User: The target is aminodeoxychorismate synthase, subunit II: MLLMIDNYDSFTYNLYQYFCELGVEVKVVRNDEIDIVGIEALNPSHLVISPGPCTPNEAGISLEAIKYFASKLPILGVCLGHQSIAQVFGGDVVRAKKVMHGKTSAITHTSRSVFKGLNNPLTVTRYHSLIVKKETLPECFEVTAWTETESGDMDEIMGFCHKSLPIEGVQFHPESILTEQGHEILRNFIQK

The starting design is a 63-residue minibinder: QLREEYLEYFLDYMYQMKKGYYAPLSEELFELQVREDREFYKRLGFTDEEIDERLARYFEERQ

The predicted pose of the binder on its target:
Amino acid sequence: MLLMIDNYDSFTYNLYQYFCELGVEVKVVRNDEIDIVGIEALNPSHLVISPGPCTPNEAGISLEAIKYFASKLPILGVCLGHQSIAQVFGGDVVRAKKVMHGKTSAITHTSRSVFKGLNNPLTVTRYHSLIVKKETLPECFEVTAWTETESGDMDEIMGFCHKSLPIEGVQFHPESILTEQGHEILRNFIQK
Amino acid sequence: QLREEYLEYFLDYMYQMKKGYYAPLSEELFELQVREDREFYKRLGFTDEEIDERLARYFEERQ
């Protein structure tokens, strides 16, 4: 059973539906309705930290759950969840240069982890005002996806994974119809 | 203001779902998500009347 920590996100049930369409048993609990003991009692095979409003500091159990379960089970963070994972490991979450409000971007990726076998570049939907500051990404992570400047340099991190643990995040929304291969991204996560 | 930005995000989600721009949810899941979102935005200080008015205006502006 995959456990999704819902950070009161408008897209939580779209993400839920995508996992269900992949044949996964999914349970959704709000970030203020469960504690670590409750999560352990559910005995999940995977943990997903949803998108949501605000910052990682307002994401209920999310930071504590990431910290506690990082060595115990696969974790995927989406949007706010991606930011929350980075923050737990010492990265800085800052205001993005441009607020993205339901717009698509082309991203370049490493074809590794959740990006295995996907188109490159990949078109994704972005809905965020915050980003992980790329200069502060903890050394235990490697960047797996990014946007590029006009000159082709890395602009903003769009995905990262832990170098040794099955912990990763994506800044964009795989659950949007406008994200290419959103189901394949999630399938690559659940096969960990 | 962050709370205004988050409400605009919800209004846009409702609009896009109603217009069919995103994958449909079952009626049950959609109603659940809307109820949970309204409960959250009320905790941020919006009233149901404010949310309804903002939603109606959002839809009208995008006709």

How does it sit on the target?

Expert: Its placement is uncertain, so none of its contacts can be trusted. All structures and outcomes here are computed predictions, untested by experiment.

User: What happens with Asp12→Asn + Phe40→Glu in the binder?

Expert: Asp12 lies in the first helix and Phe40 in the second. Predicted binding stays about the same, and the start remains the running best. The variant has no dependable placement either.

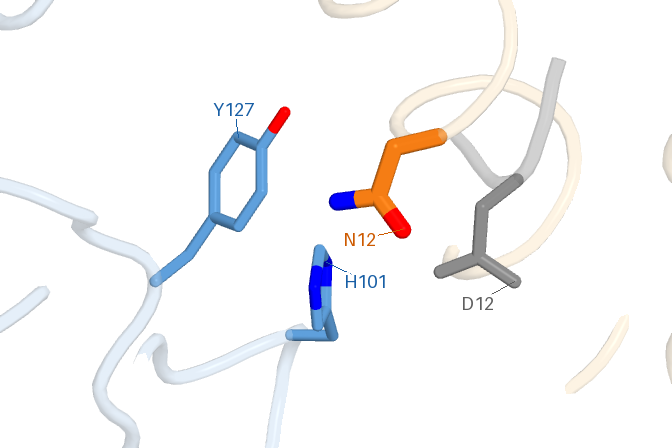
Asp12→Asn is shown with target His101 and Tyr127, with the old side chain gray, the new one orange and target residues blue. Throughout, dashed lines are the polar contacts of just the one model drawn; a bond that most other predictions lack is treated as absent in the text.

User: And Pro24→Gln?

Expert: Pro24 sits in the loop between the binder's helices. The modelled interaction gets weaker. Proline may usefully stiffen the loop, but there are no reliable contacts to explain the result.

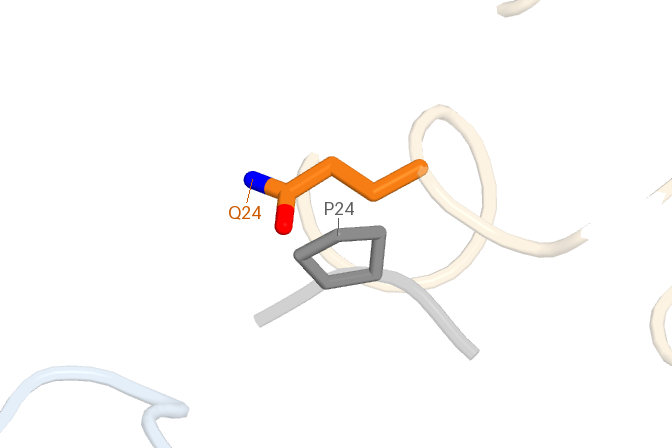
Pro24→Gln is shown with the old binder laid onto the new pose and no target residue near enough to draw.

User: What about Tyr21→Trp + Glu36→Gln + Glu39→Phe?

Expert: These enlarge a ring in the loop and remove two negative charges from the second helix. The result is a predicted loss, and with the placement still unsettled, its cause is unclear.

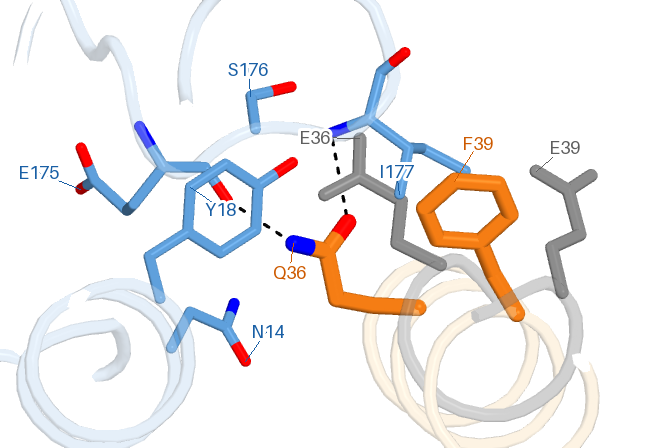
Glu36→Gln and Glu39→Phe appear with target Asn14, Tyr18 and Glu175, the old binder laid onto the new pose.

User: Glu5→Ala + Tyr22→Trp?

Expert: One trims an acidic side chain in the first helix, and the other enlarges a loop aromatic. Predicted binding is essentially unchanged, and the binder's position stays in doubt.

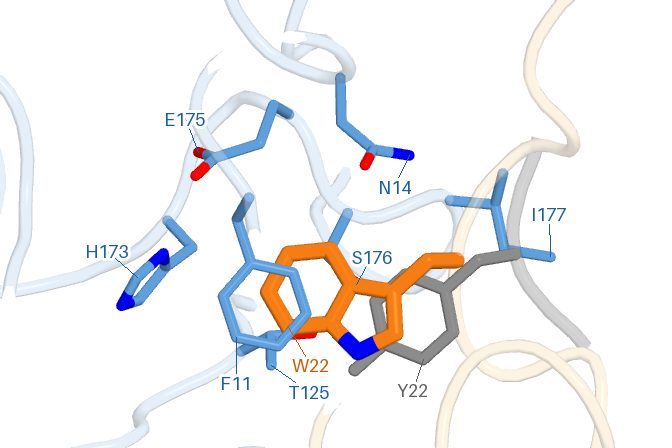
Tyr22→Trp is shown with target residues including Phe11, Asn14 and Glu175.

User: How does Glu5→Ser + Tyr9→Ile + Leu25→His fare?

Expert: The first helix gives up a charge and a ring, while a loop leucine becomes more polar. The modelled interaction weakens. Without a trustworthy pose, no single mutation can be blamed.

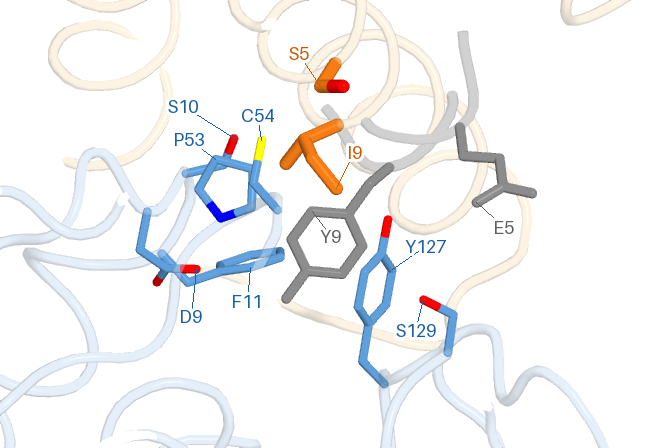
Tyr9→Ile and Glu5→Ser appear with target residues including Asp9, Pro53 and Tyr127.

User: And Glu8→Asn + Tyr9→Ser + Pro24→Gln?

Expert: These put small polar residues in the first helix and again replace the loop proline. This is a predicted loss, as Pro24→Gln is alone, with no dependable contacts to interpret.

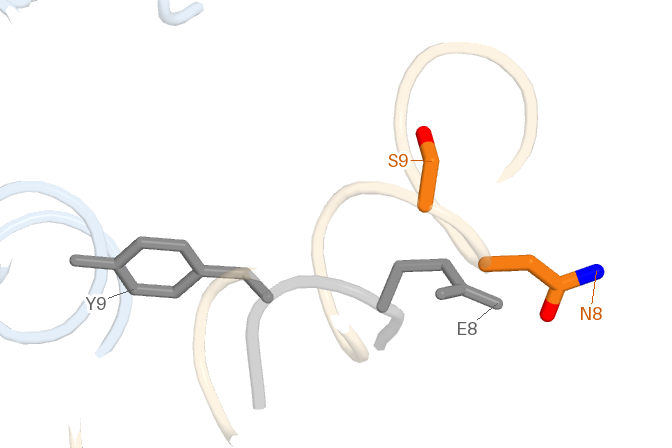
Tyr9→Ser and Glu8→Asn are shown with the old binder laid onto the new pose and no target residue within drawing range.

User: What does Asp12→Ser + Gln16→Met + Met17→Arg do?

Expert: All three lie in the first helix, with no established partners. The modelled interaction gets stronger, and this variant becomes the running best.

The binder now takes a defined position. Its Ser12 rests against target Tyr127 and hydrogen-bonds to it, while its Met16 packs against target Phe11, Gly102 and Tyr127. Binder Arg17 has no consistent partner. A flexible, nonpolar methionine plausibly suits this aromatic patch better than glutamine, though the three mutations share the credit.

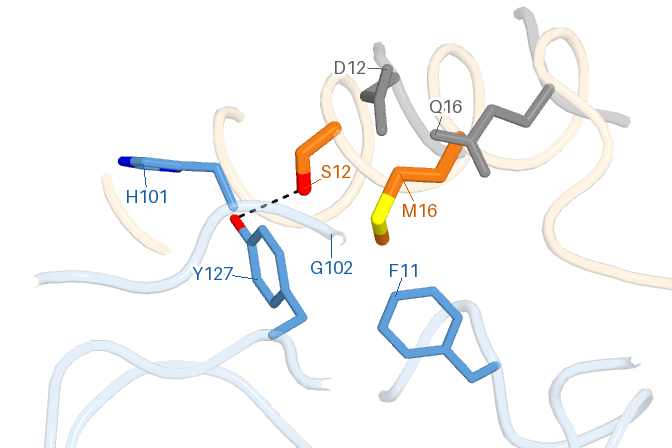
Gln16→Met and Asp12→Ser appear with target Phe11, His101, Gly102 and Tyr127.

User: From there, what about Gly20→Ala + Leu25→Tyr + Phe40→Met?

Expert: In the binder's loop, Gly20 grazes target Ile177 and Leu178, and Leu25 lies against target Tyr13, Asn14 and Gln17. Binder Phe40 meets target Tyr8. The variant brings a predicted loss, and its placement becomes uncertain. The loop may need glycine's flexibility or lack room for tyrosine, or the ring at position 40 may matter.

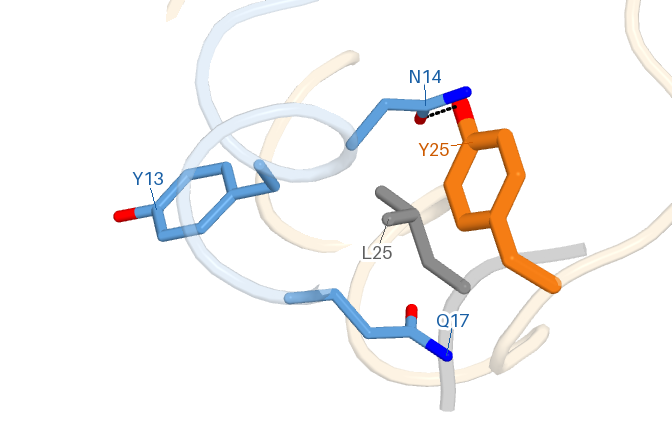
Leu25→Tyr is shown with target Tyr13, Asn14 and Gln17.

User: Tyr13→Trp + Phe40→Trp + Arg43→Val?

Expert: The binder's own Tyr13, in the first helix, contacts target Ser10 and Phe11 and hydrogen-bonds to target Asn14. From the second helix, Phe40 leans on target Tyr8, which binder Arg43 only brushes. The modelled interaction is weaker, and no reliable pose remains. Two bulky tryptophans could crowd the interface, but neither is tested alone.

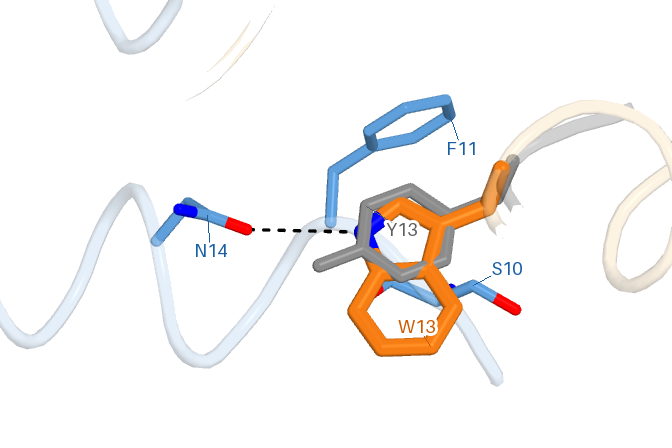
Binder Tyr13→Trp appears with target Ser10, Phe11 and Asn14.

User: What about Leu2→Phe + Pro24→Ala?

Expert: Leu2, early in the first helix, touches target Glu58, and the backbone of Pro24 hydrogen-bonds to target Gln17. Predicted binding holds roughly level, so neither mutation is carried forward.

Binder Phe2 reaches target Cys54 as well as Glu58, without evident benefit. Binder Ala24 keeps the hydrogen bond, presumably because it does not rely on the side chain.

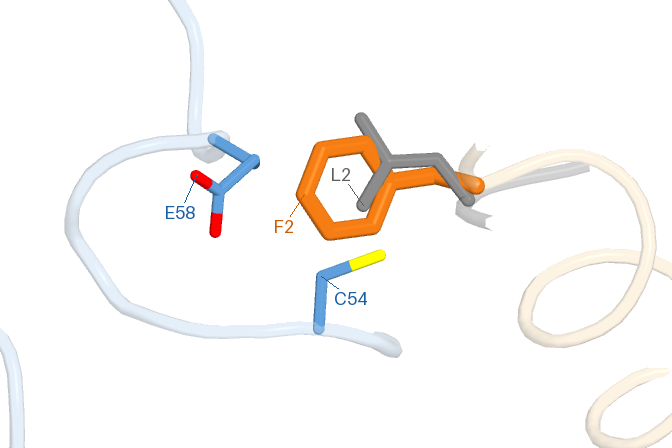
Leu2→Phe is shown with target Cys54 and Glu58.

User: And Tyr6→Asp + Leu25→His?

Expert: Tyr6, in the first helix, covers target Tyr8, Pro53 and Cys54, while Leu25 sits against target Tyr13, Asn14 and Gln17. The predicted loss is large, and the binder no longer has a clear position. Both mutations probably sacrifice nonpolar packing, and aspartate may also be repelled by nearby target Glu58.

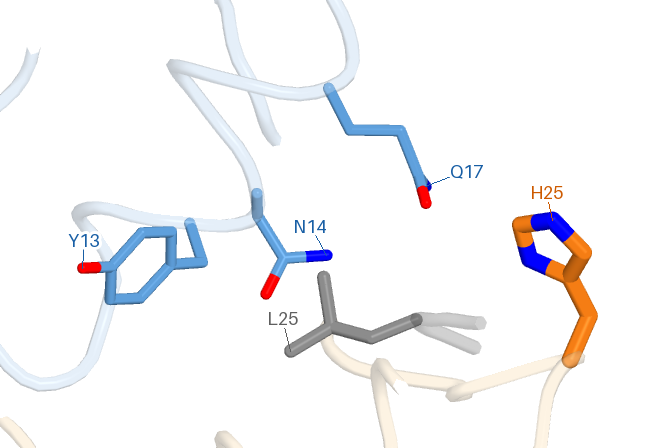
Leu25→His appears with target Tyr13, Asn14 and Gln17, the variant laid onto the earlier design's pose.

User: How does Met16→Glu + Leu25→Glu fare?

Expert: Met16 occupies the patch formed by target Phe11, Gly102 and Tyr127, and Leu25 the one around target Tyr13. The modelled interaction gets weaker and the pose turns unreliable. Burying carboxylates against aromatic surfaces is a likely cost, since they shed water without gaining a positive partner.

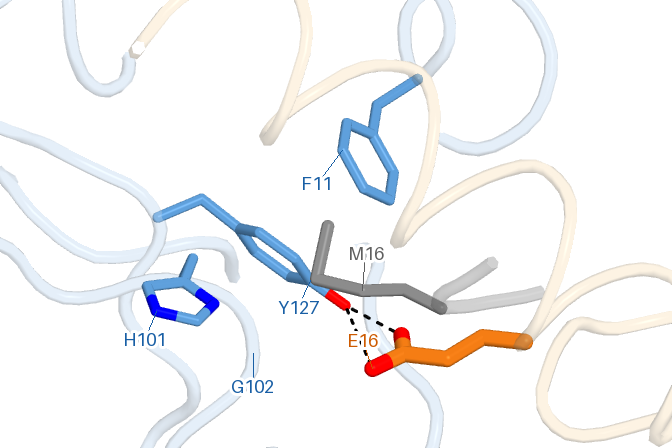
Met16→Glu is shown with target Phe11, His101, Gly102 and Tyr127.

User: What happens with Tyr6→Lys + Tyr13→Ala?

Expert: Binder Tyr6 lies on target Tyr8, Pro53 and Cys54, and binder Tyr13 engages target Ser10, Phe11 and Asn14. Replacing them gives a large predicted gain and a new running best.

Lys6 still packs against target Pro53 and Cys54, and Ala13 against target Phe11. Binder Arg17 now reaches that same Phe11 and hydrogen-bonds to the backbone of target Ser10. Binder Tyr9 gains a backbone hydrogen bond to target Tyr127 but leaves Phe11, and the backbones of binder Pro24 and Ser26 lose their bonds to target Gln17.

Small alanine may make room for Arg17, which would fit the loss in the variant carrying tryptophan there. Its contribution cannot be separated from the lysine's, however.

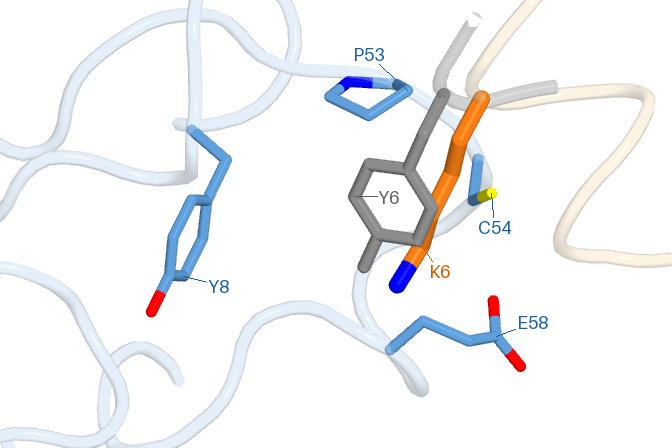
Tyr6→Lys appears with target Tyr8, Pro53, Cys54 and Glu58.

User: And Phe10→Thr + Asp37→Asn?

Expert: Phe10, in the first helix, skims target Ser10, and Asp37, in the second, lightly touches target Asp9 and Ser10. Together the mutations give a predicted loss.

Thr10 only grazes target Tyr127, and Asn37 stays as marginal as the aspartate. Elsewhere, new contacts include salt bridges from binder Glu5 and Lys6 to target Arg95 and Glu58, respectively. However, Lys6 slips off target Pro53, and binder Tyr9 loses its hydrogen bond to target Asp9. These mixed changes offer no clear explanation.

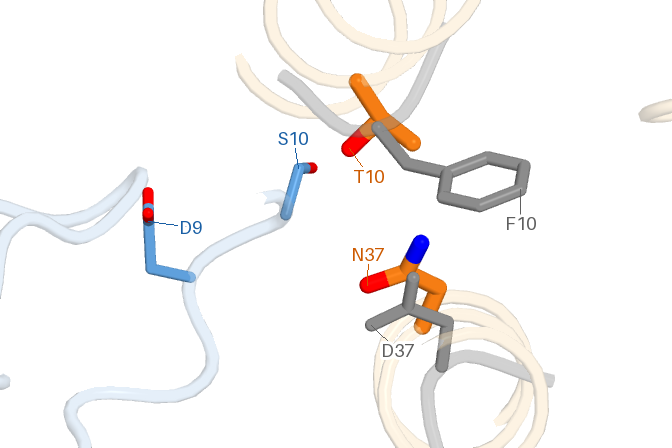
Asp37→Asn and Phe10→Thr are shown with target Asp9 and Ser10.

User: What about Lys6→Glu?

Expert: Lys6 rests on target Pro53 and Cys54. Reversing its charge weakens the modelled interaction. Glu6 finds no lasting contact, and binder Tyr9 loses hydrogen bonds to target Gly52 and Tyr127, although binder Tyr22 gains one to target Glu175.

Glutamate is shorter than lysine and shares the charge of target Glu58, so poorer packing and repulsion are both plausible. The variant with aspartate here points the same way.

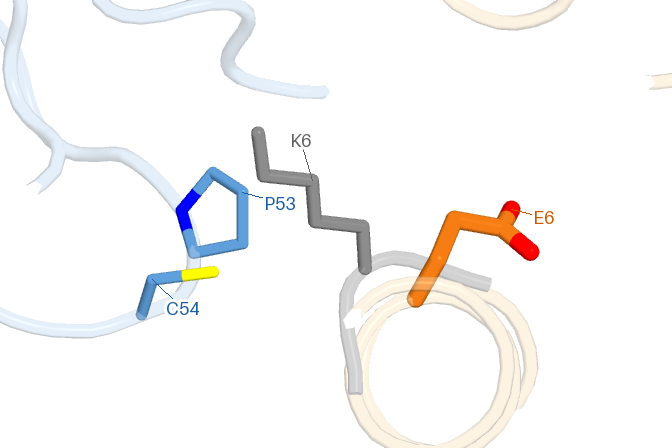
Lys6→Glu appears with target Pro53 and Cys54.

User: And Asp37→Asn alone?

Expert: Asp37 makes only glancing contact with target Asp9 and Ser10. The mutation yields a predicted gain, making this variant the running best.

Asn37 hydrogen-bonds to the backbone of target Tyr8 and Asp9. The salt bridges from binder Glu5 and Lys6 form here too, and binder Pro24 regains its bond to target Gln17. Binder Leu2, Tyr9 and Tyr21 give up contacts with target Glu58, Gly52 and Gly102, respectively.

Asparagine can donate hydrogen bonds where aspartate cannot, and it probably eases repulsion from target Asp9. This also implicates Phe10→Thr in the paired variant's loss, perhaps because Phe10 supports the binder's own fold.

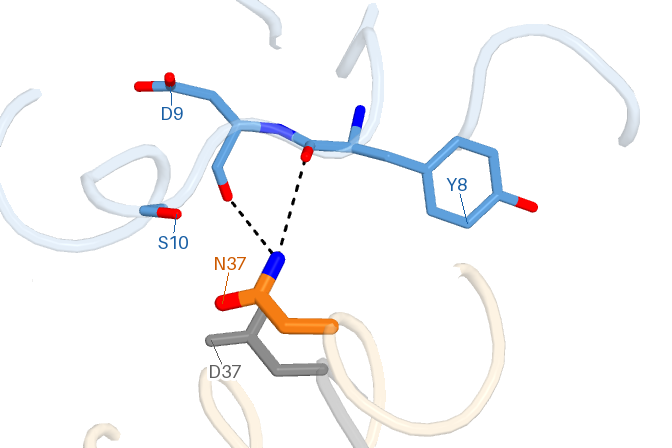
Asp37→Asn is shown with target Tyr8, Asp9 and Ser10.

User: Which design is best overall?

Expert: It carries Tyr6→Lys + Asp12→Ser + Tyr13→Ala + Gln16→Met + Met17→Arg + Asp37→Asn, with a confidently modelled interface and a large predicted gain over the start.

Its sequence is: QLREEKLEYFLSAMYMRKKGYYAPLSEELFELQVRENREFYKRLGFTDEEIDERLARYFEERQ

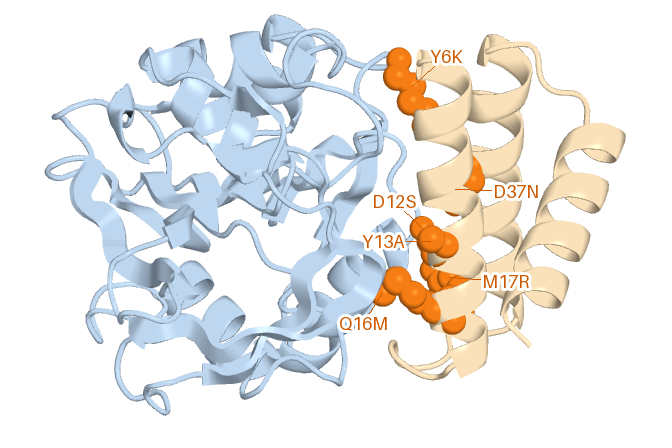
The whole final complex shows the target in pale blue and the binder in pale orange, with side chains that differ from the start as orange spheres.

User: What does this target want from a binder?

Expert: The predictions favor a first helix fitted closely to target Phe11 and Tyr127, with small residues at binder positions 12 and 13, nonpolar methionine at 16, and arginine at 17 reaching target Ser10 and Asn14. These choices come from grouped mutations. Single mutations support lysine over glutamate at 6, near target Glu58, and a neutral hydrogen-bond donor at 37.

Retained binder residues supply much of the remaining modelled interface. Tyr9 and Phe40 set rings against target Pro53, Tyr21 and Tyr22 line the target loop from Glu175 to Leu178, and Leu25, Leu29 and Leu32 gather around target Tyr13. Binder Gln33 hydrogen-bonds to the target backbone, binder Glu36 and Glu39 pair with target Arg30, and binder Arg43 pairs with target Asp32.

The predictions argue against acids at binder positions 6 and 37, glutamine at 24 and threonine at 10. Less directly, they disfavor a bulky ring at 13, an acid at 16, and trading Leu25 for a polar, charged or larger residue.